# Mutating a nanobody against ribosomal protein uS10

The target is small ribosomal subunit protein uS10.

Target sequence: MIGKERIRIRLKAYDYRVLDQSTGEIVDTARRTGAQIAGPIPLPTVKNKYCVLRSPHVDKKSREAFEIRTHKRLLDILEPTQQTVDALMKLDLPAGVDVEIKAFGKEHK

Starting nanobody, numbered sequentially: DVQLVESGGGLVQAGGSLRLSCAASGFTIGDYLTYWGRQAPGKGREWVSGIMAGADFTAYASSVKGRFTISRDNAKNTLYLQMNNLKPEDTALYYCAKGRPFGARSGDYWGQGTQVTVSS

Computed backbone of the complex, before any changes:
């Protein structure tokens, strides 16, 4: 049976440096508490482009384009210990990182 | 809109038991980490117990471990806290929250709380 417990974590941020720092904190926490890690895996970056006028005047050459990139990472914590769950529930991540977390392997009733 | 409504508090003698309920609306309780906190008069807020989205992975503060049990009923969209062997130091306003597993981010939602008073 078989030890199929895992916690899946998906992280998103506009700033890849903050994203990677936060991902690293989660990995460190899991390892210090005796859990194993699969990943982190980069997921495809989402790019959104926007076009705005630099000036509303008659000069058509005053246009600008902006691009916003959303960076993503996926990781699984394998066979988390109770210490892992305790630490994850209290872990503090910076603003600007969006996190989705879902646990598997304890069958719900 | 996200709402959390706690109930089940009251006055109870030391050694007694209470079951708190937190009815959620505006979101599906099983899709988010949810937790109980408490605040005693004149003190800061204390995290008590949490339960993860998906499978029922739970955590407890050391002060309540073995006495309190967190659970949820996804069909009723309700979070519970079973409190056994209550002590006077458990006296507090108990609130539930929709939160993230990872700490101090703006955007946690809290209920107004339900008062628990434990007499000696």
């Amino acid at each position: 049976m078989i030890g199929k417990e895992r916690i899946r974590i998906r992280l998103k941020a506009y700033d890849y440096r903050v994203l990677d720092q936060s991902t690293g904190e989660i990995v460190d926490t899991a390892r210090r508490t005796g859990a194993q890690i699969a990943g982190p895996i980069p997921l495809p970056t989402v790019k959104n482009k926007y076009c705005v006028l630099r000036s509303p005047h008659v000069d058509k050459k005053s246009r600008e384009a902006f691009e916003i990139r959303t960076h993503k990472r996926l990781l699984d914590i394998l066979e988390p210990t109770q210490q892992t769950v305790d630490a994850l529930m209290k872990l503090d991540l910076p603003a600007g990182v969006d996190v989705e977390i879902k646990a598997f392997g304890k069958e719900h009733k | 809109d996200v709402q959390l409504v706690e109930s089940g508090g009251g006055l109870v003698q030391a050694g007694g038991s209470l079951r708190l309920s937190c009815a959620a609306s505006g979101f599906t309780i099983g899709d988010y980490l949810t937790y109980w906190g408490r605040q005693a008069p004149g003190k800061g807020r204390e995290w008590v117990s949490g339960i993860m989205a998906g499978a029922d992975f739970t955590a407890y503060a050391s002060s309540v471990k073995g006495r309190f049990t967190i659970s949820r009923d996804n069909a009723k969209n309700t979070l519970y806290l079973q409190m056994n062997n209550l002590k006077p130091e458990d006296t507090a306003l108990y609130y539930c929250a929709k939160g993230r597993p990872f700490g101090a981010r703006s955007g946690d939602y809290w209920g107004q709380g339900t008062q628990v008073t434990v007499s000696s």

Nothing here is measured: all structures and binding effects are computational predictions.

## Step 1

The binder mutations are A to V at position 59, P to G at 101 and F to L at 102. A59 rests on target D86 and M89, P101 on target I101, and F102 among target L88, L91, L93, V99 and I101.

Predicted binding is worse, so the starting design remains the template. V59 adds target V85, but G101 only grazes the surface and L102 loses target L91 and I101. Thinner CDR3 packing probably outweighs the gain.

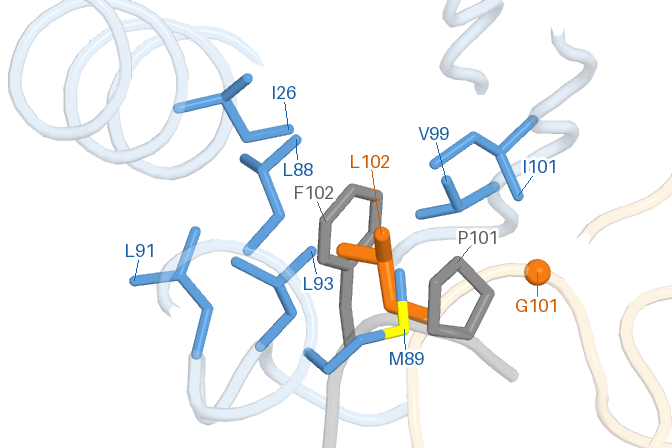
F to L at 102 and P to G at 101 near target L88, L93 and I101, with old side chains gray, new ones orange and target residues blue. Only one of the repeated predictions is pictured each time, with dashes for its possible hydrogen bonds; the text goes by what most predictions agree on, which may be fewer bonds.

## Step 2

The mutations are A to P at position 53 in CDR2 and G to R at 103 in CDR3. Both original residues make backbone hydrogen bonds, A53 with target A103 and G103 with target L91.

This pair likely wins on computed binding and becomes the template. P53 keeps its bond and adds packing against target I101. R103 reaches target A95 and hydrogen-bonds to the backbone of target L93, P94 and V97. Arginine suits a loop's exposed carbonyls, and proline may stiffen CDR2, so either could contribute.

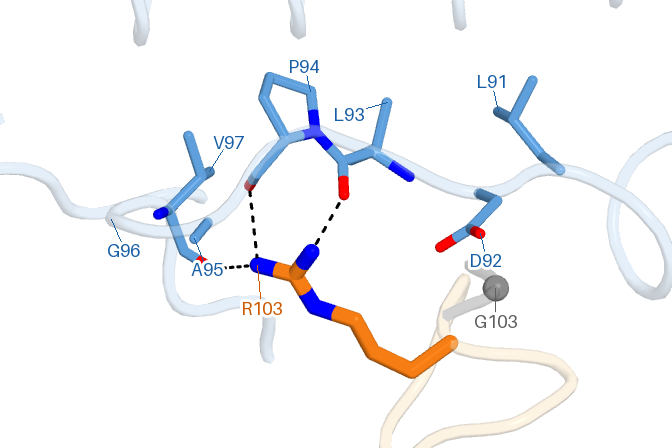
G to R at 103 beside the target segment from L91 to V97.

## Step 3

Next come F to H at position 57, F to L at 102 and A to W at 104. In CDR2, F57 covers target E5, P80, V85, A103 and K106. F102 now also reaches target I9 and I26 in its hydrophobic pocket, while A104 brushes target L91 and D92.

Predicted affinity declines sharply, and the template stays. W104 finds target K90, but H57 retains only target V85, and L102 loses target I9 and I101. Weakening both phenylalanine sites together is a plausible cause.

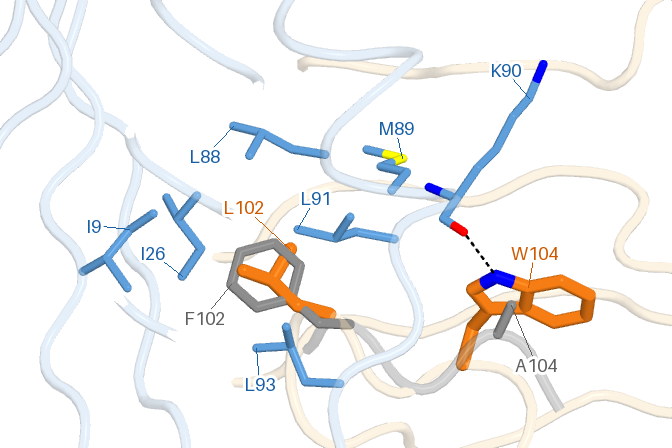
F to L at 102 and A to W at 104, with target I9, I26 and K90.

## Step 4

Here the mutations are G to K at position 54 and P to W at 101. G54 skims target K102 and A103, and P101 lies against target V99 and I101.

When they enter the template, modelled binding declines, so neither is kept. K54 hardly engages, while W101 reaches target I9, I26 and L93, in the pocket used by binder F102. The pose shifts, and P53 loses its bond to target A103. The two aromatic rings may be competing for one site.

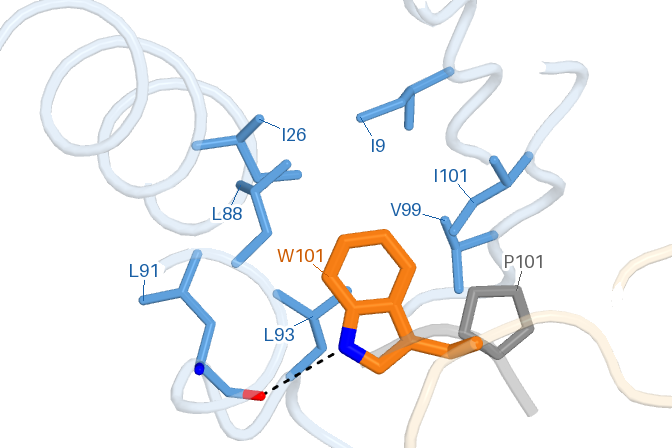
P to W at 101 among target I9, I26, L93 and V99.

## Step 5

This step combines A to I at position 59, F to P at 102 and R to S at 103. A59 touches target D86 and M89, F102 fills the pocket, and R103 holds the neighboring target loop.

The complex is predicted to form far less readily, and the set is dropped. No reliable pose emerges to inspect. On chemistry alone, proline lacks both the aromatic ring and a backbone NH, and serine lacks arginine's reach.

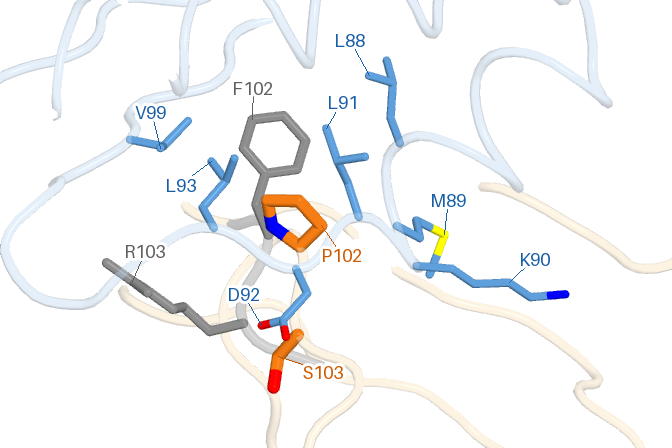
F to P at 102 and R to S at 103, with target L88, L91, D92 and L93.

## Step 6

The mutations are M to L at position 52, F to L at 102 and A to P at 104. M52 contacts target L88, M89, I101 and A103. F102 occupies the pocket, and A104 lies near target L91 and D92.

The prediction classes this mutant as roughly affinity-neutral, leaving the template unchanged. L52 trades target L88 for I7, L102 loses target I9, L91 and I101, and P104 makes no lasting contact. Leucine at 102 appears tolerable here, perhaps because another mutation compensates.

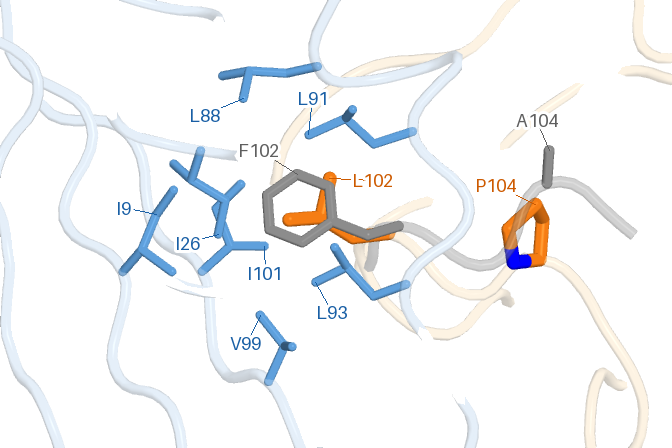
F to L at 102 and A to P at 104, with target I26, L88, L93 and V99.

## Step 7

CDR2 takes G to V at position 54 and F to E at 57. G54 is only lightly engaged, whereas F57 spans the patch around target P80 and V85.

Compared with the template, predicted binding is far worse, and both are discarded. The variant cannot be placed with confidence. A carboxylate would probably suit that largely nonpolar patch poorly, and valine may strain the turn.

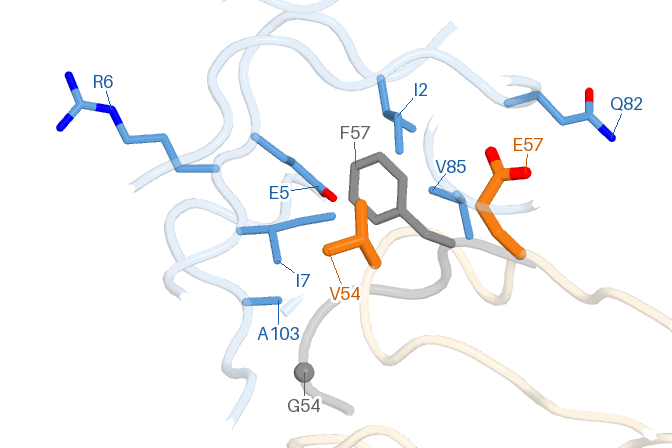
F to E at 57 and G to V at 54, with target E5, V85 and A103.

## Step 8

The mutations are I to L at position 51 and F to I at 102. I51 just grazes target M89, while F102 packs throughout the pocket.

The pair likely loses on computed binding and is not kept. L51 remains marginal, and I102 keeps only glancing contact with target L93 and V99. A short, beta-branched side chain seems unable to reach as deeply as the ring.

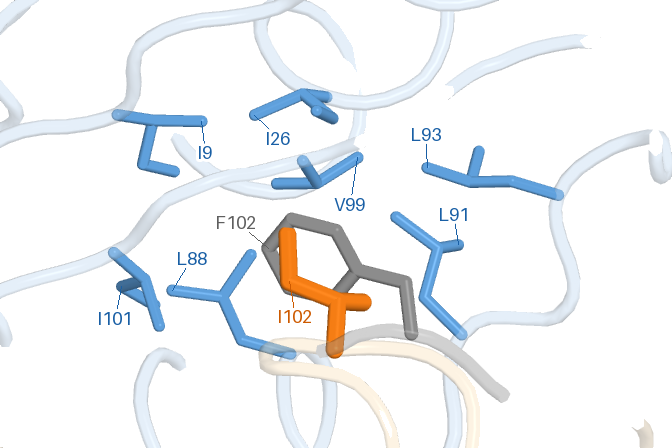
F to I at 102, with target I9, I26, L93 and V99.

## Step 9

CDR2 now receives I to L at position 51, G to R at 54 and F to T at 57. Of the original residues, only F57 packs substantially, around target P80, V85 and A103.

Expected affinity falls steeply, so the template stands. There is no trustworthy pose. Losing the ring is a reasonable suspect, although position 54 changes too, as in step 7.

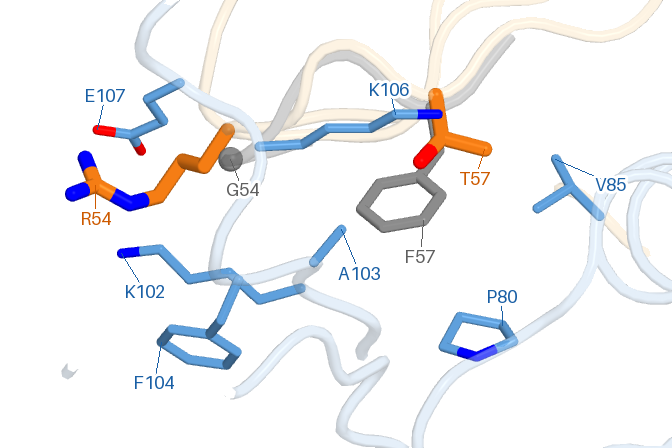
F to T at 57 and G to R at 54, overlaid on the template's pose near target P80, V85 and K102.

## Step 10

The mutations are G to P at position 50 and R to G at 100. G50 brushes target M89, and R100, in CDR3, has no consistent target partner.

With these introduced, predicted binding declines greatly, and neither carries forward. P50 presses on target M89, but binder M52 and A59 lose it, and M52 also leaves target L88. G100 stays unengaged. Proline may distort the start of CDR2, and glycine may loosen CDR3.

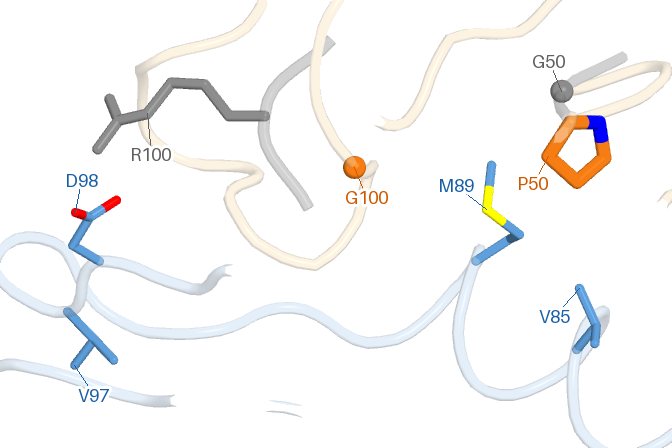
G to P at 50 and R to G at 100, with target V85, M89 and D98.

## Step 11

This step makes L to K at position 33, P to M at 53 and G to H at 54. L33, in CDR1, sits on target M89. P53 touches target I101 and bonds to target A103, which G54 skims.

The modelled complex forms much less readily, and the template is retained. Without a dependable pose, I can only suggest that a charge beside target M89, or a reshaped CDR2 turn, is costly.

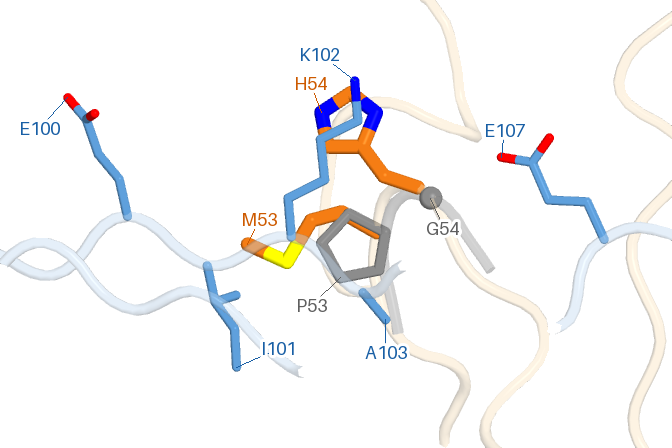
P to M at 53 and G to H at 54, overlaid on the template's pose near target I101, K102 and A103.

## Step 12

The mutations are G to M at position 50 and A to H at 55. G50 lies close to target M89. A55 pairs its backbone with target A103 and also contacts target F104 and K106.

This mutant is predicted to be affinity-reducing and is set aside. H55 keeps the backbone bond and M50 reaches target V85, but M52 loses target L88 and M89. That echoes step 10, suggesting that a side chain at 50 crowds out useful packing.

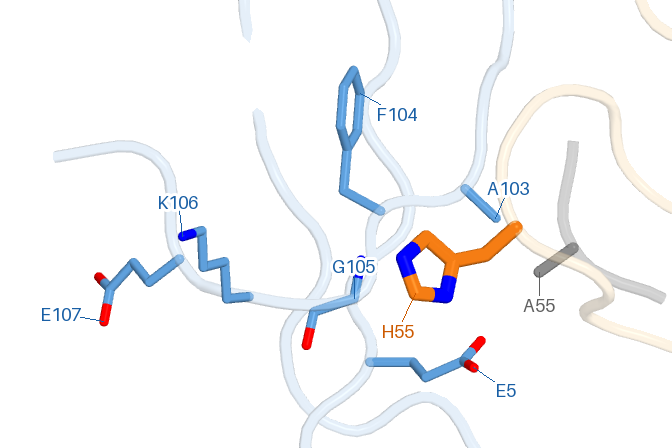
A to H at 55 beside target A103, F104 and G105.

## Step 13

Next are G to Y at position 54, F to W at 102 and R to S at 103. G54 grazes target K102, F102 sits in the pocket, and R103 bonds to the target loop's backbone.

Computed binding is worse than the template's, so nothing is adopted. Y54 meets target K102, and W102 keeps most pocket contacts while bonding to the backbone of target L88. However, S103 disengages and A55 loses its bond to target A103. Those losses may matter more than the larger ring.

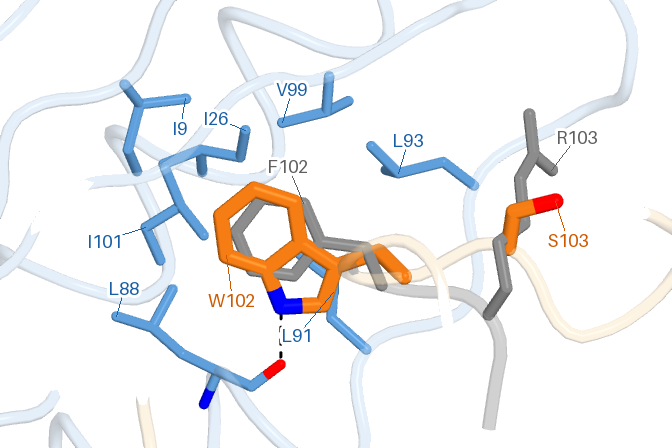
F to W at 102 and R to S at 103, with target I26, L88 and L93.

## Step 14

The mutations are L to I at position 33 and A to D at 55. L33 contacts target M89, and A55 lies along target A103, F104 and K106.

Against the template, the pair likely loses on predicted binding and is dropped. I33 hardly reaches target M89. D55 adds hydrogen bonds to the backbone of target G105 and K106 but stops packing against target A103. These bonds may not repay the cost of desolvating aspartate.

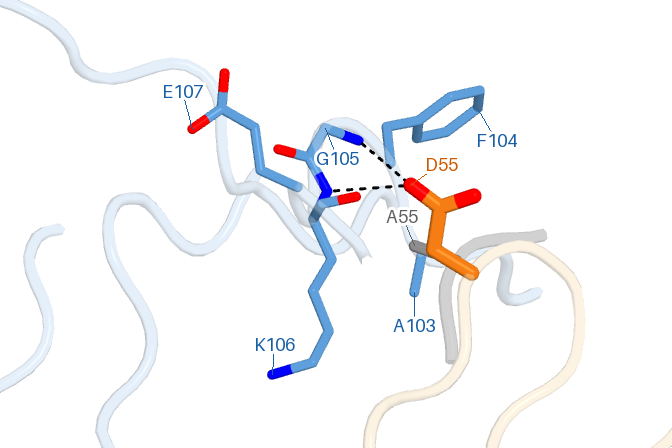
A to D at 55 beside target A103, G105 and K106.

## Step 15

The mutations are G to Y at position 30 in CDR1 and A to P at 104 in CDR3. G30 has no stable target contact, and A104 skims target L91 and D92.

Predicted affinity improves, making this the template. P104 settles against target D92, while Y30 only brushes target K102. Proline may steady CDR3, which could also explain the tie in step 6, but neither mutation is tested alone.

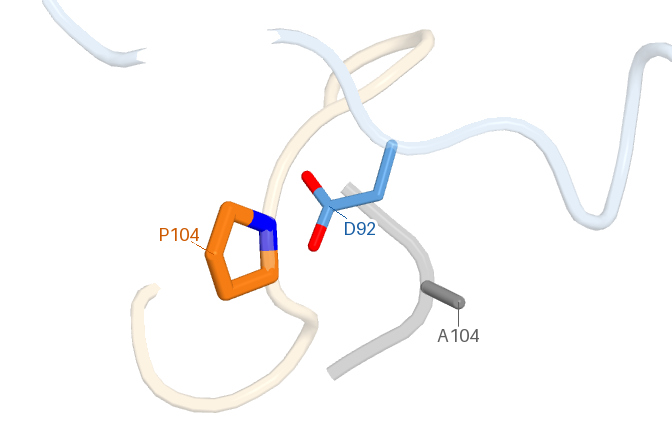
A to P at 104 beside target D92, with the earlier binder overlaid on the variant's pose.

## Step 16

This step brings I to V at position 29, L to I at 33 and G to D at 107. Only L33 consistently touches the target, at M89.

When these enter the template, modelled binding improves, and all carry forward. I33 spans target M89 and I101, while V29 and D107 stay off the interface. Binder Y60 gains a backbone hydrogen bond to target D86, though CDR3 loses bonds to target L93 and P94. Since I33 also appears in the poorer variant of step 14, the contacts do not settle the cause.

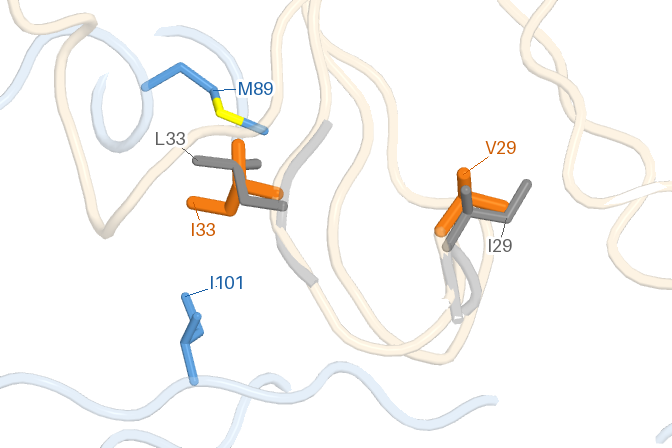
L to I at 33 and I to V at 29, with target M89 and I101.

## Step 17

The mutations are V to F at position 29, M to L at 52 and F to L at 102. V29 is unengaged, M52 covers target V85, L88, M89 and I101, and F102 fills the pocket.

The complex is expected to form far less readily, so the template holds. L52 exchanges target L88 and I101 for I7 and A103, L102 loses target I9, L91 and I101, and binder Y60 and R103 lose backbone bonds. Both leucines are tolerated in step 6, so the difference may lie in the changed background or in F29 disturbing CDR1 from outside the interface.

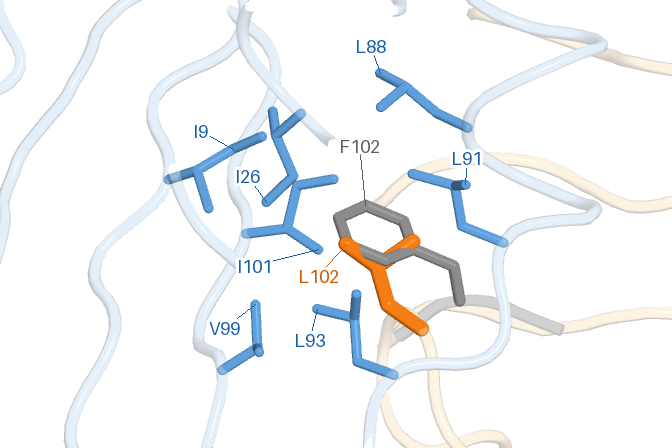
F to L at 102 among target I9, L91 and I101.

## What the predictions favor

The best design comes from step 16 and is predicted to bind far better than the start. It carries V29, Y30, I33, P53, R103, P104 and D107.

Final sequence: DVQLVESGGGLVQAGGSLRLSCAASGFTVYDYITYWGRQAPGKGREWVSGIMPGADFTAYASSVKGRFTISRDNAKNTLYLQMNNLKPEDTALYYCAKGRPFRPRSDDYWGQGTQVTVSS

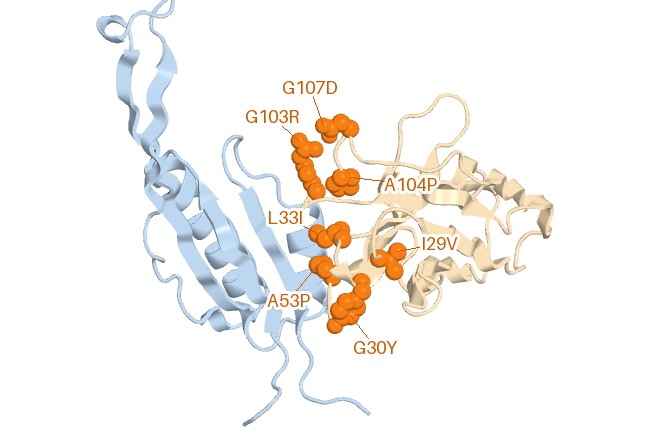
The final complex, with the target pale blue, the binder pale orange and side chains that differ from the start as orange spheres.

The predictions favor two aromatic anchors on the binder. F102 fills the pocket of target I9, I26, L88, L91, L93, V99 and I101, while F57 covers target E5, P80, V85 and A103. Between them, the nonpolar binder residues I33, W47, M52 and A59 surround target M89, with glycine at 50 apparently leaving them room.

Polar contacts frame this core. Binder P53 and A55 pair with the backbone of target A103, and the backbones of binder T58 and Y60 bond to target Q82 and D86, respectively. Long basic side chains suit the acidic rim: in the final model, binder K65 forms a salt bridge with target D86, and binder R103, followed by proline, forms one with target D92.

The predictions disfavor polar replacements at binder position 57, larger residues at 50, 54 and 55, lysine at 33, serine at 103, and glycine or tryptophan at 101. Variants replacing F102 tie at best. Because every mutation comes in company, these preferences are inferred from combinations.